Mutating a minibinder against a MarR family regulator

The surface this binder covers is mostly one helix of the target, a MarR family transcriptional regulator from Alphaproteobacteria, plus the strand leading into it. Prolines, alanines, leucines and a glutamine line the helix, with charged side chains toward both ends. The binder has 83 residues and four helices. Nothing here rests on binding experiments: structures and outcomes alike are computed predictions.

Target sequence: MQVFGAHYDGCCHLRATDALLAPRLHLDLSDYLPYLINRVGSALVTRFSGQALAGTRLNIATWRVLAALSSKAPLRQIDIAEITSTEVSTMSRLVTRLVHMGLVSRTRSTRSNREVVVDLTPKAAALVAQLIPIAEELQATAMQGLSKQELALVKRALRRMHENLTRAQA

Starting binder: MTDEQLDRLVDRLLEVYARSGGDPDDPEAAAEALRIVREFAARHGLPAERVTEDKVRFLMEAFRRMGVRPGDGYRAFRRRAAR

Structure prediction before any mutation:
Amino acid sequence: MQVFGAHYDGCCHLRATDALLAPRLHLDLSDYLPYLINRVGSALVTRFSGQALAGTRLNIATWRVLAALSSKAPLRQIDIAEITSTEVSTMSRLVTRLVHMGLVSRTRSTRSNREVVVDLTPKAAALVAQLIPIAEELQATAMQGLSKQELALVKRALRRMHENLTRAQA
Amino acid sequence: MTDEQLDRLVDRLLEVYARSGGDPDDPEAAAEALRIVREFAARHGLPAERVTEDKVRFLMEAFRRMGVRPGDGYRAFRRRAAR
């Protein structure tokens, strides 16, 4: 005998609201925005790693350092960490690895060894020039079926959400 | 692409940069560098049509910023810059 639900399977006057007498806690992941964001991000990383980074010595973390430098080099090491949302100690290790690979150079301030400035070598600039087109192609694939207006809205919303989550509390 | 293939690409581009007299804005050098980078991309199954002049100019500026002299090989430049 069914005593819940909105259906009349062998029962008379059950109302849909009767199914709510025992509250439940759940999160519908398919409609949960952070989960949707993570799924898109994971798919992009998987595709980029397979199409662009396979056969190189780069991984997504070192690639993100190079990508940040490609748009605005040279940068302080601390600024790269902020741009890539990477912890400072992790960023120091990534930069050291990239120096050993011949892909970046670093310079210390004459007054402070903690102020490290990083730039791309010509080898890294050549590599980035080859890999950015793949990133552009993947973005175009992800945008299929979206209007320019929808894409602009998505980008604006994501920037606002990042600001909300990183704003210092007053 | 292999590290050796990338090194050879950089050496070819350095020759173009050197023929320009170290001018990253030289239009003949930019056009030749663009052809070289696109040919490399096509040979490796990469989207050659998305390689644009701005990416090539970015690359040529990297030679200038790092103080690469006309006539240097990339490996010779790296040895001088290692510190």

Each variant is one mutation of the working design, meaning the best binder so far, and is compared with it.

1. R65Y ranks far lower than the starting design. In the binder's third helix, Arg65 lies against the target's Asp119 and forms a salt bridge with it. Tyrosine cannot supply that positive charge, which may explain the drop. The variant has no reliably predicted binding pose, though, so the ring's own contacts are unknown.

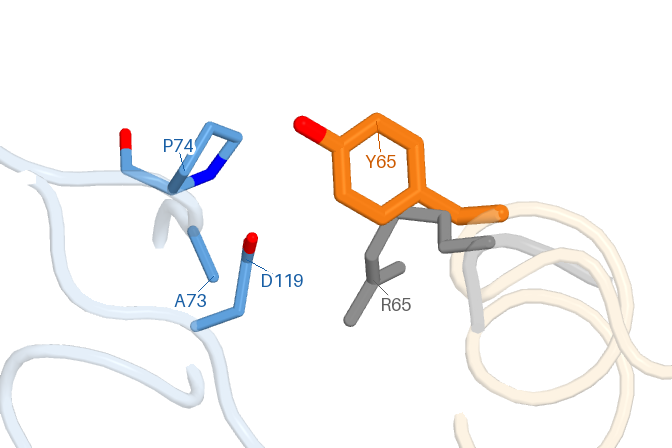
R65Y beside target Ala73, Pro74 and Asp119, with the old side chain in gray, the new one in orange and target residues in blue. These views use one predicted model apiece and draw its polar contacts as dashes; the text follows the consensus of the predictions, so the two can differ.

2. With V10T, the design ranks much lower. Val10, in the first binder helix, rests against target Lys123. Threonine is nearly the same shape but replaces a methyl with a hydroxyl, probably a poor partner for the hydrocarbon stretch of a lysine. Again the complex is too uncertain to show the new contacts.

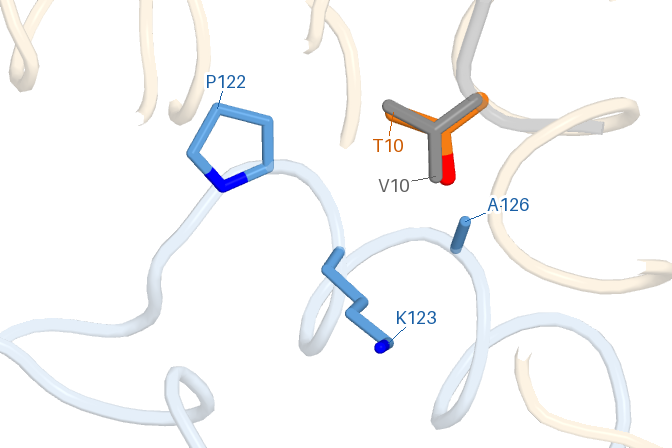
V10T with target Pro122, Lys123 and Ala126.

3. R50G ranks higher and becomes the working design. Arg50, in the loop before the binder's third helix, lies across target Pro133, Glu136 and Glu137, whereas glycine only grazes the first two. Elsewhere, binder Lys55 gains contact with target Ala129 and binder Ala62 with target Pro122, while binder Leu46 leaves target Ile134. An arginine near glutamates looks attractive, but a smaller, more flexible residue may let the third helix settle better.

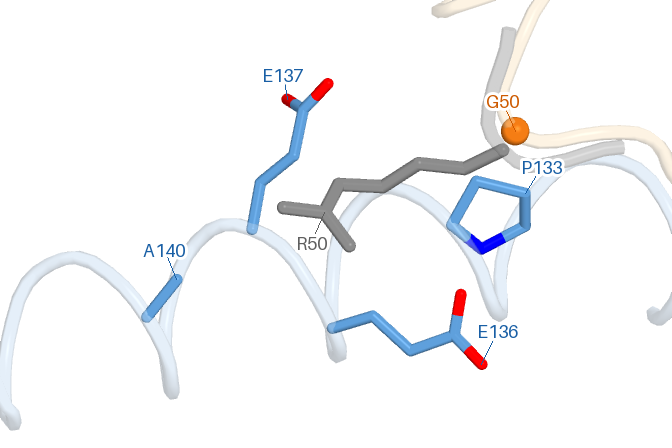
R50G with target Pro133, Glu136, Glu137 and Ala140.

4. G50Y sends the ranking far lower. Tyrosine restores this loop position's packing against target Pro133, Glu136 and Glu137, but the contacts just gained by binder Lys55 and Ala62 disappear. Binder Glu49 also comes close to the like-charged target Glu137. Bulk here seems to buy local contact at the expense of the wider fit.

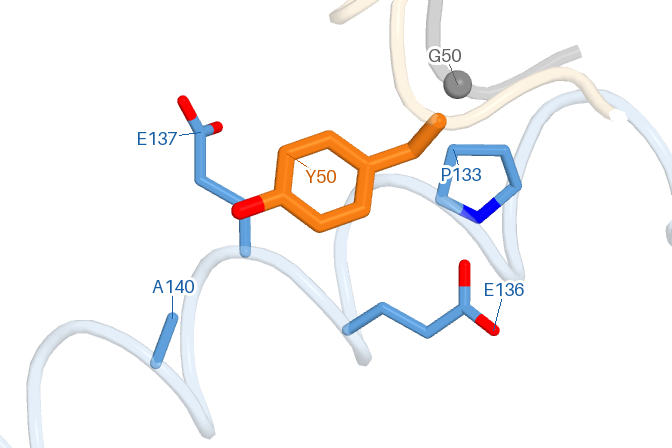
G50Y with target Pro133, Glu136, Glu137 and Ala140.

5. F77W ranks higher and is carried forward alongside R50G. Phe77, in the fourth binder helix, touches target Pro122, yet the tryptophan makes no consistent contact with the target. The contacts therefore do not explain the gain. Better packing within the binder is one possibility.

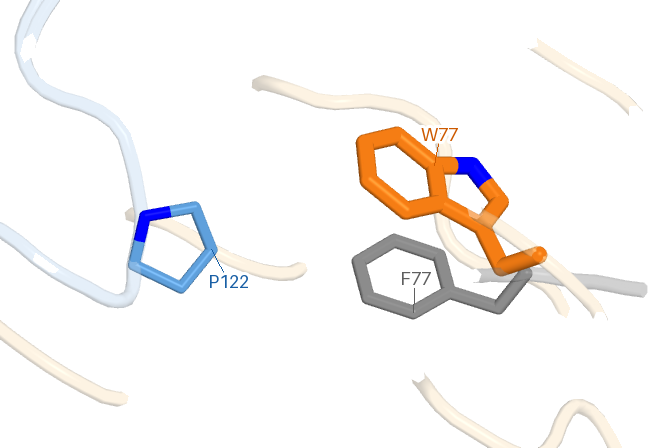
F77W near target Pro122.

6. D72E leaves the ranking essentially unchanged, and Asp72 stays. Neither side chain at this binder loop position keeps contact with the target, so an extra methylene with the same charge presumably has little to affect.

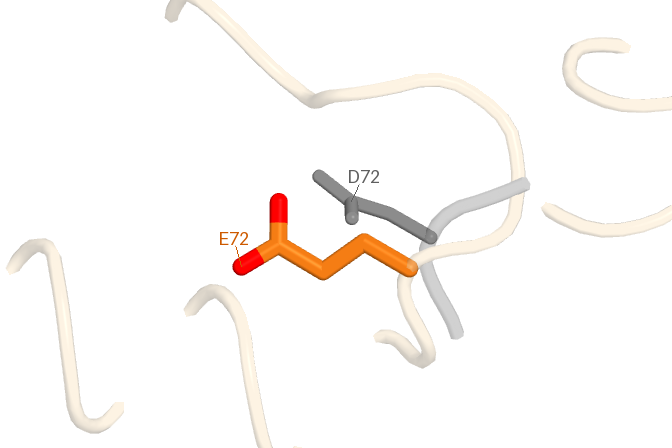
D72E, with no target residue near enough to be drawn.

7. The F63I variant ranks lower. Both phenylalanine and isoleucine reach from the third binder helix to target Pro122, so the contact partner alone does not account for the difference. Aromatic faces often stack favorably on proline rings, and a branched aliphatic side chain may be an incomplete substitute.

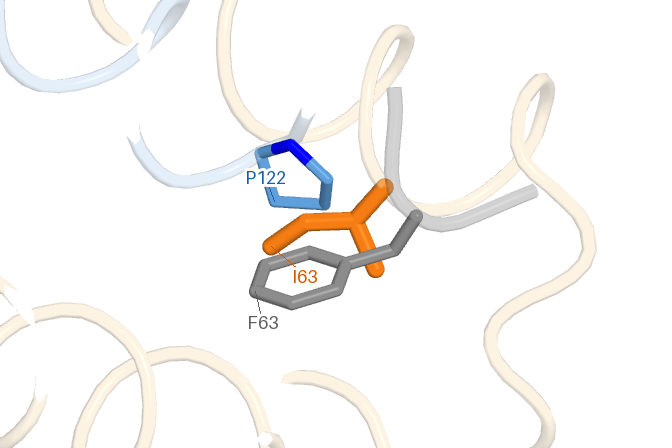
F63I next to target Pro122.

8. G50Y, now made in the design carrying Trp77, again ranks far lower. Where glycine only brushes target Pro133, tyrosine presses on Pro133, Glu136 and Glu137. Binder Met1 and Leu6 gain contacts with target Gln130 and Ala126 respectively, and binder Val37 trades its packing on Gln130 for a backbone hydrogen bond. These additions do not rescue the variant, which supports the idea that the loop needs to stay small or flexible.

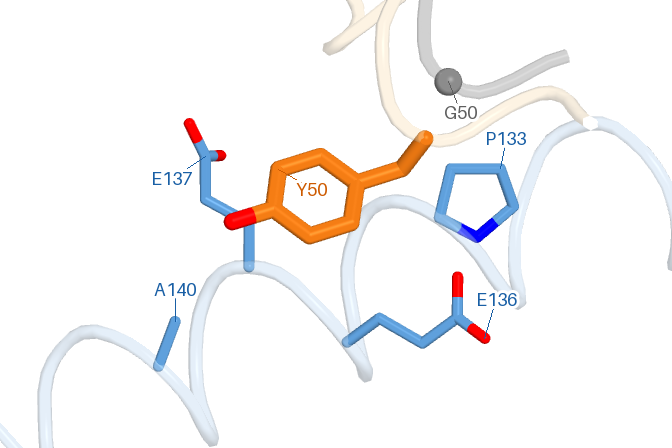
G50Y shown against target Pro133, Glu136, Glu137 and Ala140.

9. V37R ranks lower. Val37, in the second binder helix, sits against target Gln130. Arginine touches both Ala129 and Gln130 and hydrogen bonds to each, reaching Ala129 through the target backbone. Binder Leu9 and Met66 gain contacts too. However, binder Leu46 loses Gln130, and binder Lys55 comes off target Ile132 and Pro133. The displaced packing may be worth more than the new hydrogen bonds.

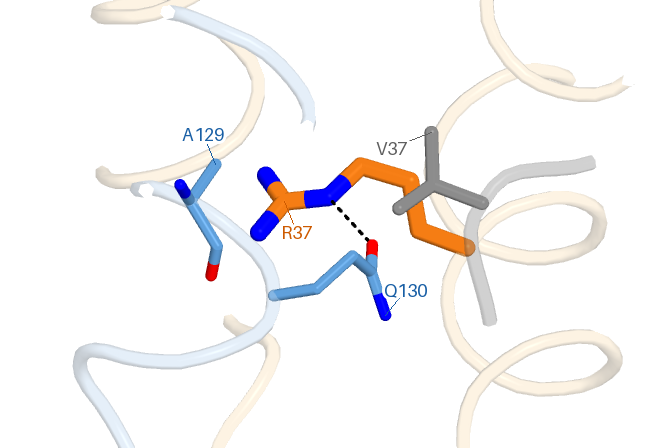
V37R with target Ala129 and Gln130.

10. For M1F, the result is a lower rank. The binder's first residue lies on target Leu127 and makes a main-chain hydrogen bond with the backbone of target Gly55. Phenylalanine keeps Leu127 and adds target Gln130, but the Gly55 bond is absent. The ring plausibly draws the terminus away from that anchor.

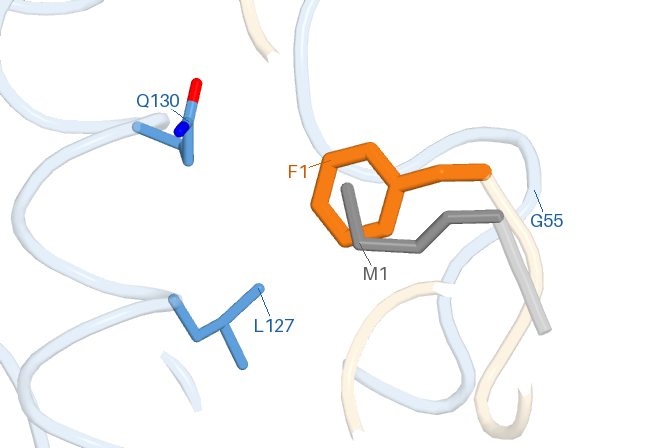
M1F with target Gly55, Leu127 and Gln130.

11. F40L ranks much lower. Phe40, in the second binder helix, lies against target Gln130, which leucine scarcely reaches. Binder Leu46 loses Gln130 as well, and binder Met1 shifts onto it from target Leu127. The broad ring appears both to cover the glutamine and to support the neighboring packing.

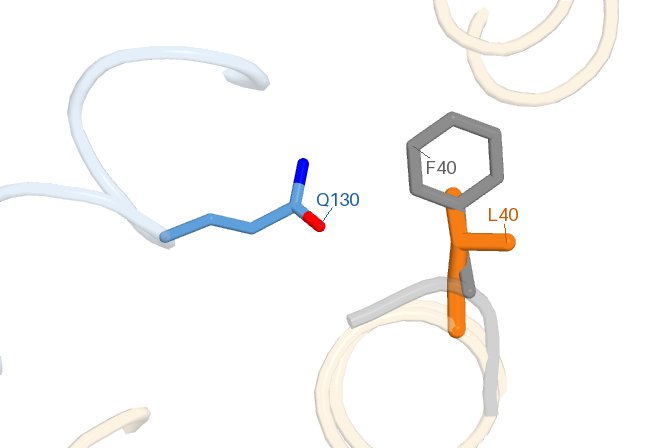
F40L beside target Gln130.

12. L9F comes out lower than the working design. Leu9, in the first binder helix, only skims target Ala126 and Gln130, and phenylalanine makes fuller contact with both. Binder Met66 gains target Leu120 and Thr121, but binder Phe58 loses Leu120, and binder Asp3 loses its salt bridge to target Lys123. Filling this space may push the binder out of its preferred seating.

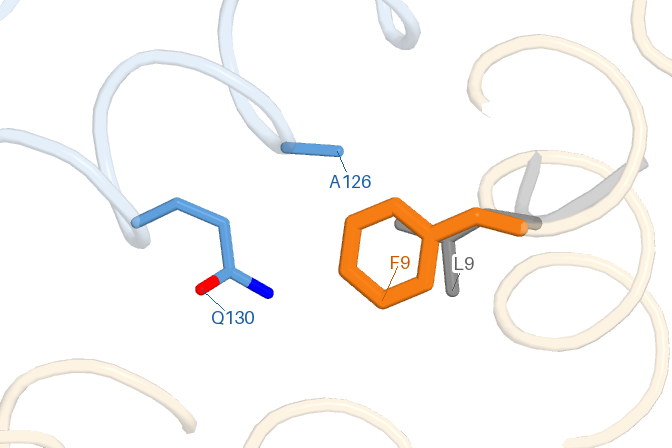
L9F with target Ala126 and Gln130.

13. R65K ranks about level with the working design, which keeps Arg65. Lysine preserves the salt bridge to target Asp119, gives up arginine's packing there, and hydrogen bonds to the backbone of target Ala73. Read together with R65Y, this suggests that positive charge matters more than the exact side chain.

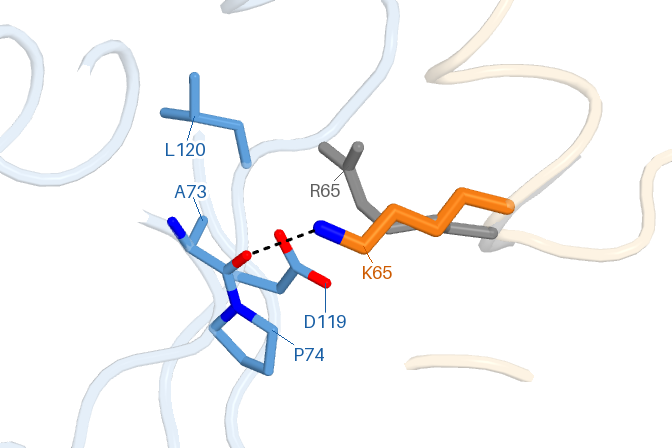
R65K with target Ala73, Pro74, Asp119 and Leu120.

14. L59Q ranks far lower. Leu59, in the third binder helix, covers target Ala125 and Ala126, and glutamine extends that contact to Ala129. Alanine side chains offer an amide no hydrogen bond partners, so the likely cost is burying a polar group against a nonpolar patch.

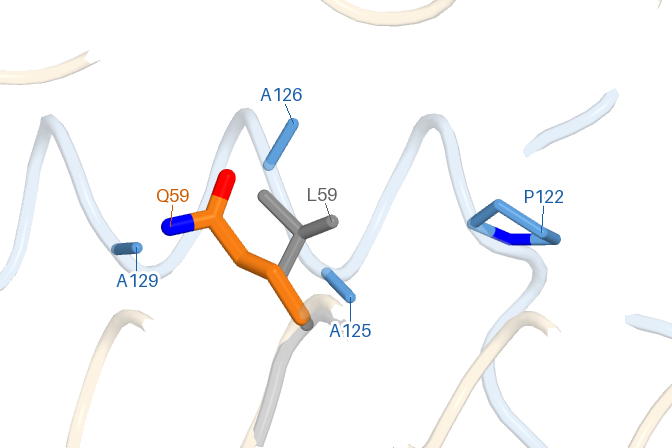
L59Q with target Pro122, Ala125, Ala126 and Ala129.

15. With F63H, the ranking falls far lower. Histidine still touches target Pro122, as the binder's phenylalanine does, so no lost partner explains it. Since isoleucine costs less here, hydrophobicity probably matters more than simply having a ring, and phenylalanine supplies both.

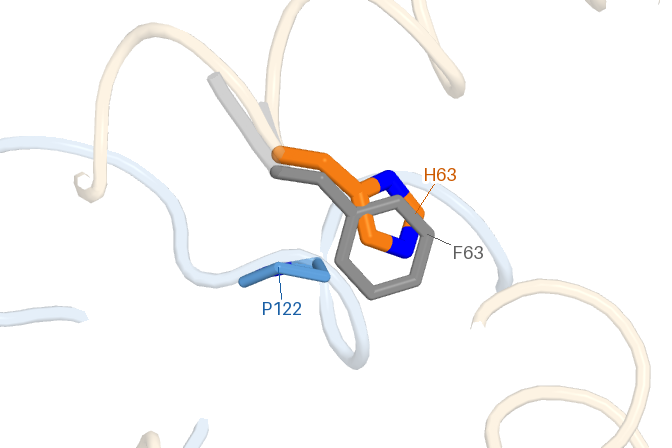
F63H next to target Pro122.

16. L59I ranks higher and joins the working design. Isoleucine keeps target Ala125 and Ala126 and adds Ala129, although binder Lys55 loses its salt bridge to target Glu136. Glutamine reaches the same alanines with the opposite outcome, so the benefit seems to come from covering them with a nonpolar side chain.

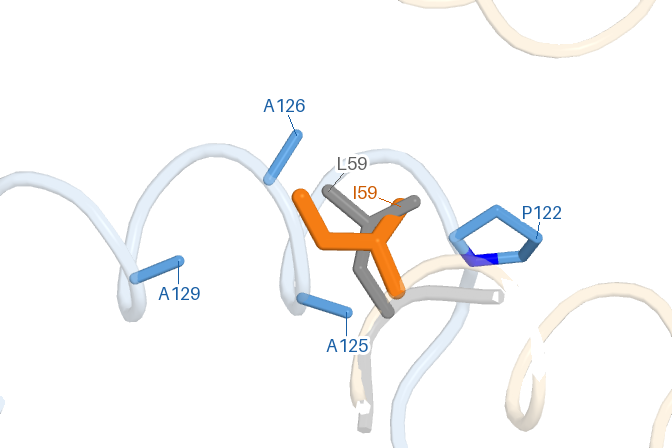
L59I with target Pro122, Ala125, Ala126 and Ala129.

The best design overall carries R50G, F77W and L59I. It ranks far higher than the start, and its interface is predicted with confidence.

Final binder: MTDEQLDRLVDRLLEVYARSGGDPDDPEAAAEALRIVREFAARHGLPAEGVTEDKVRFIMEAFRRMGVRPGDGYRAWRRRAAR

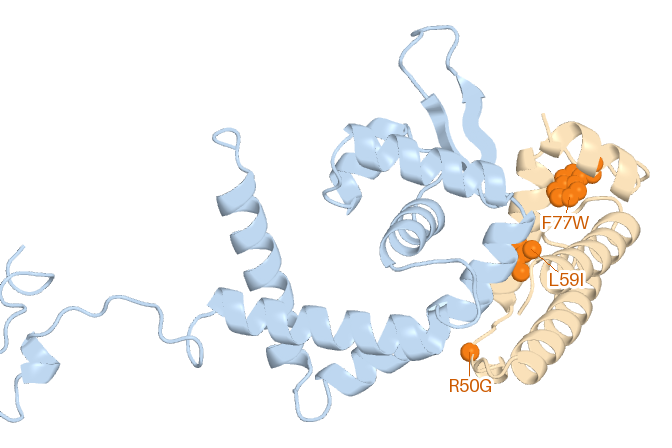
The whole final complex, with the target in pale blue, the binder in pale orange and the changes R50G, F77W and L59I as orange spheres.

Against this target, the predictions favor nonpolar cover along the helix. That means isoleucine at binder position 59 over target Ala125, Ala126 and Ala129, phenylalanine at 63 on target Pro122, and phenylalanine at 40 with valine at 37 around target Gln130. The charged end calls for arginine or lysine at binder position 65, opposite target Asp119. Target Lys123 is met by binder Val10, along with salt bridges from binder Asp3 and Asp7, which are not themselves varied.

The predictions also prefer glycine at binder position 50, methionine at 1 and tryptophan at 77, the last without a lasting target contact. They disfavor the polar replacements tried at 10, 37, 59 and 63, the smaller leucine at 40, and aromatic rings at 1, 9, 50 and 65. Extra contact is favored mainly when its chemistry matches the surface and the surrounding packing survives.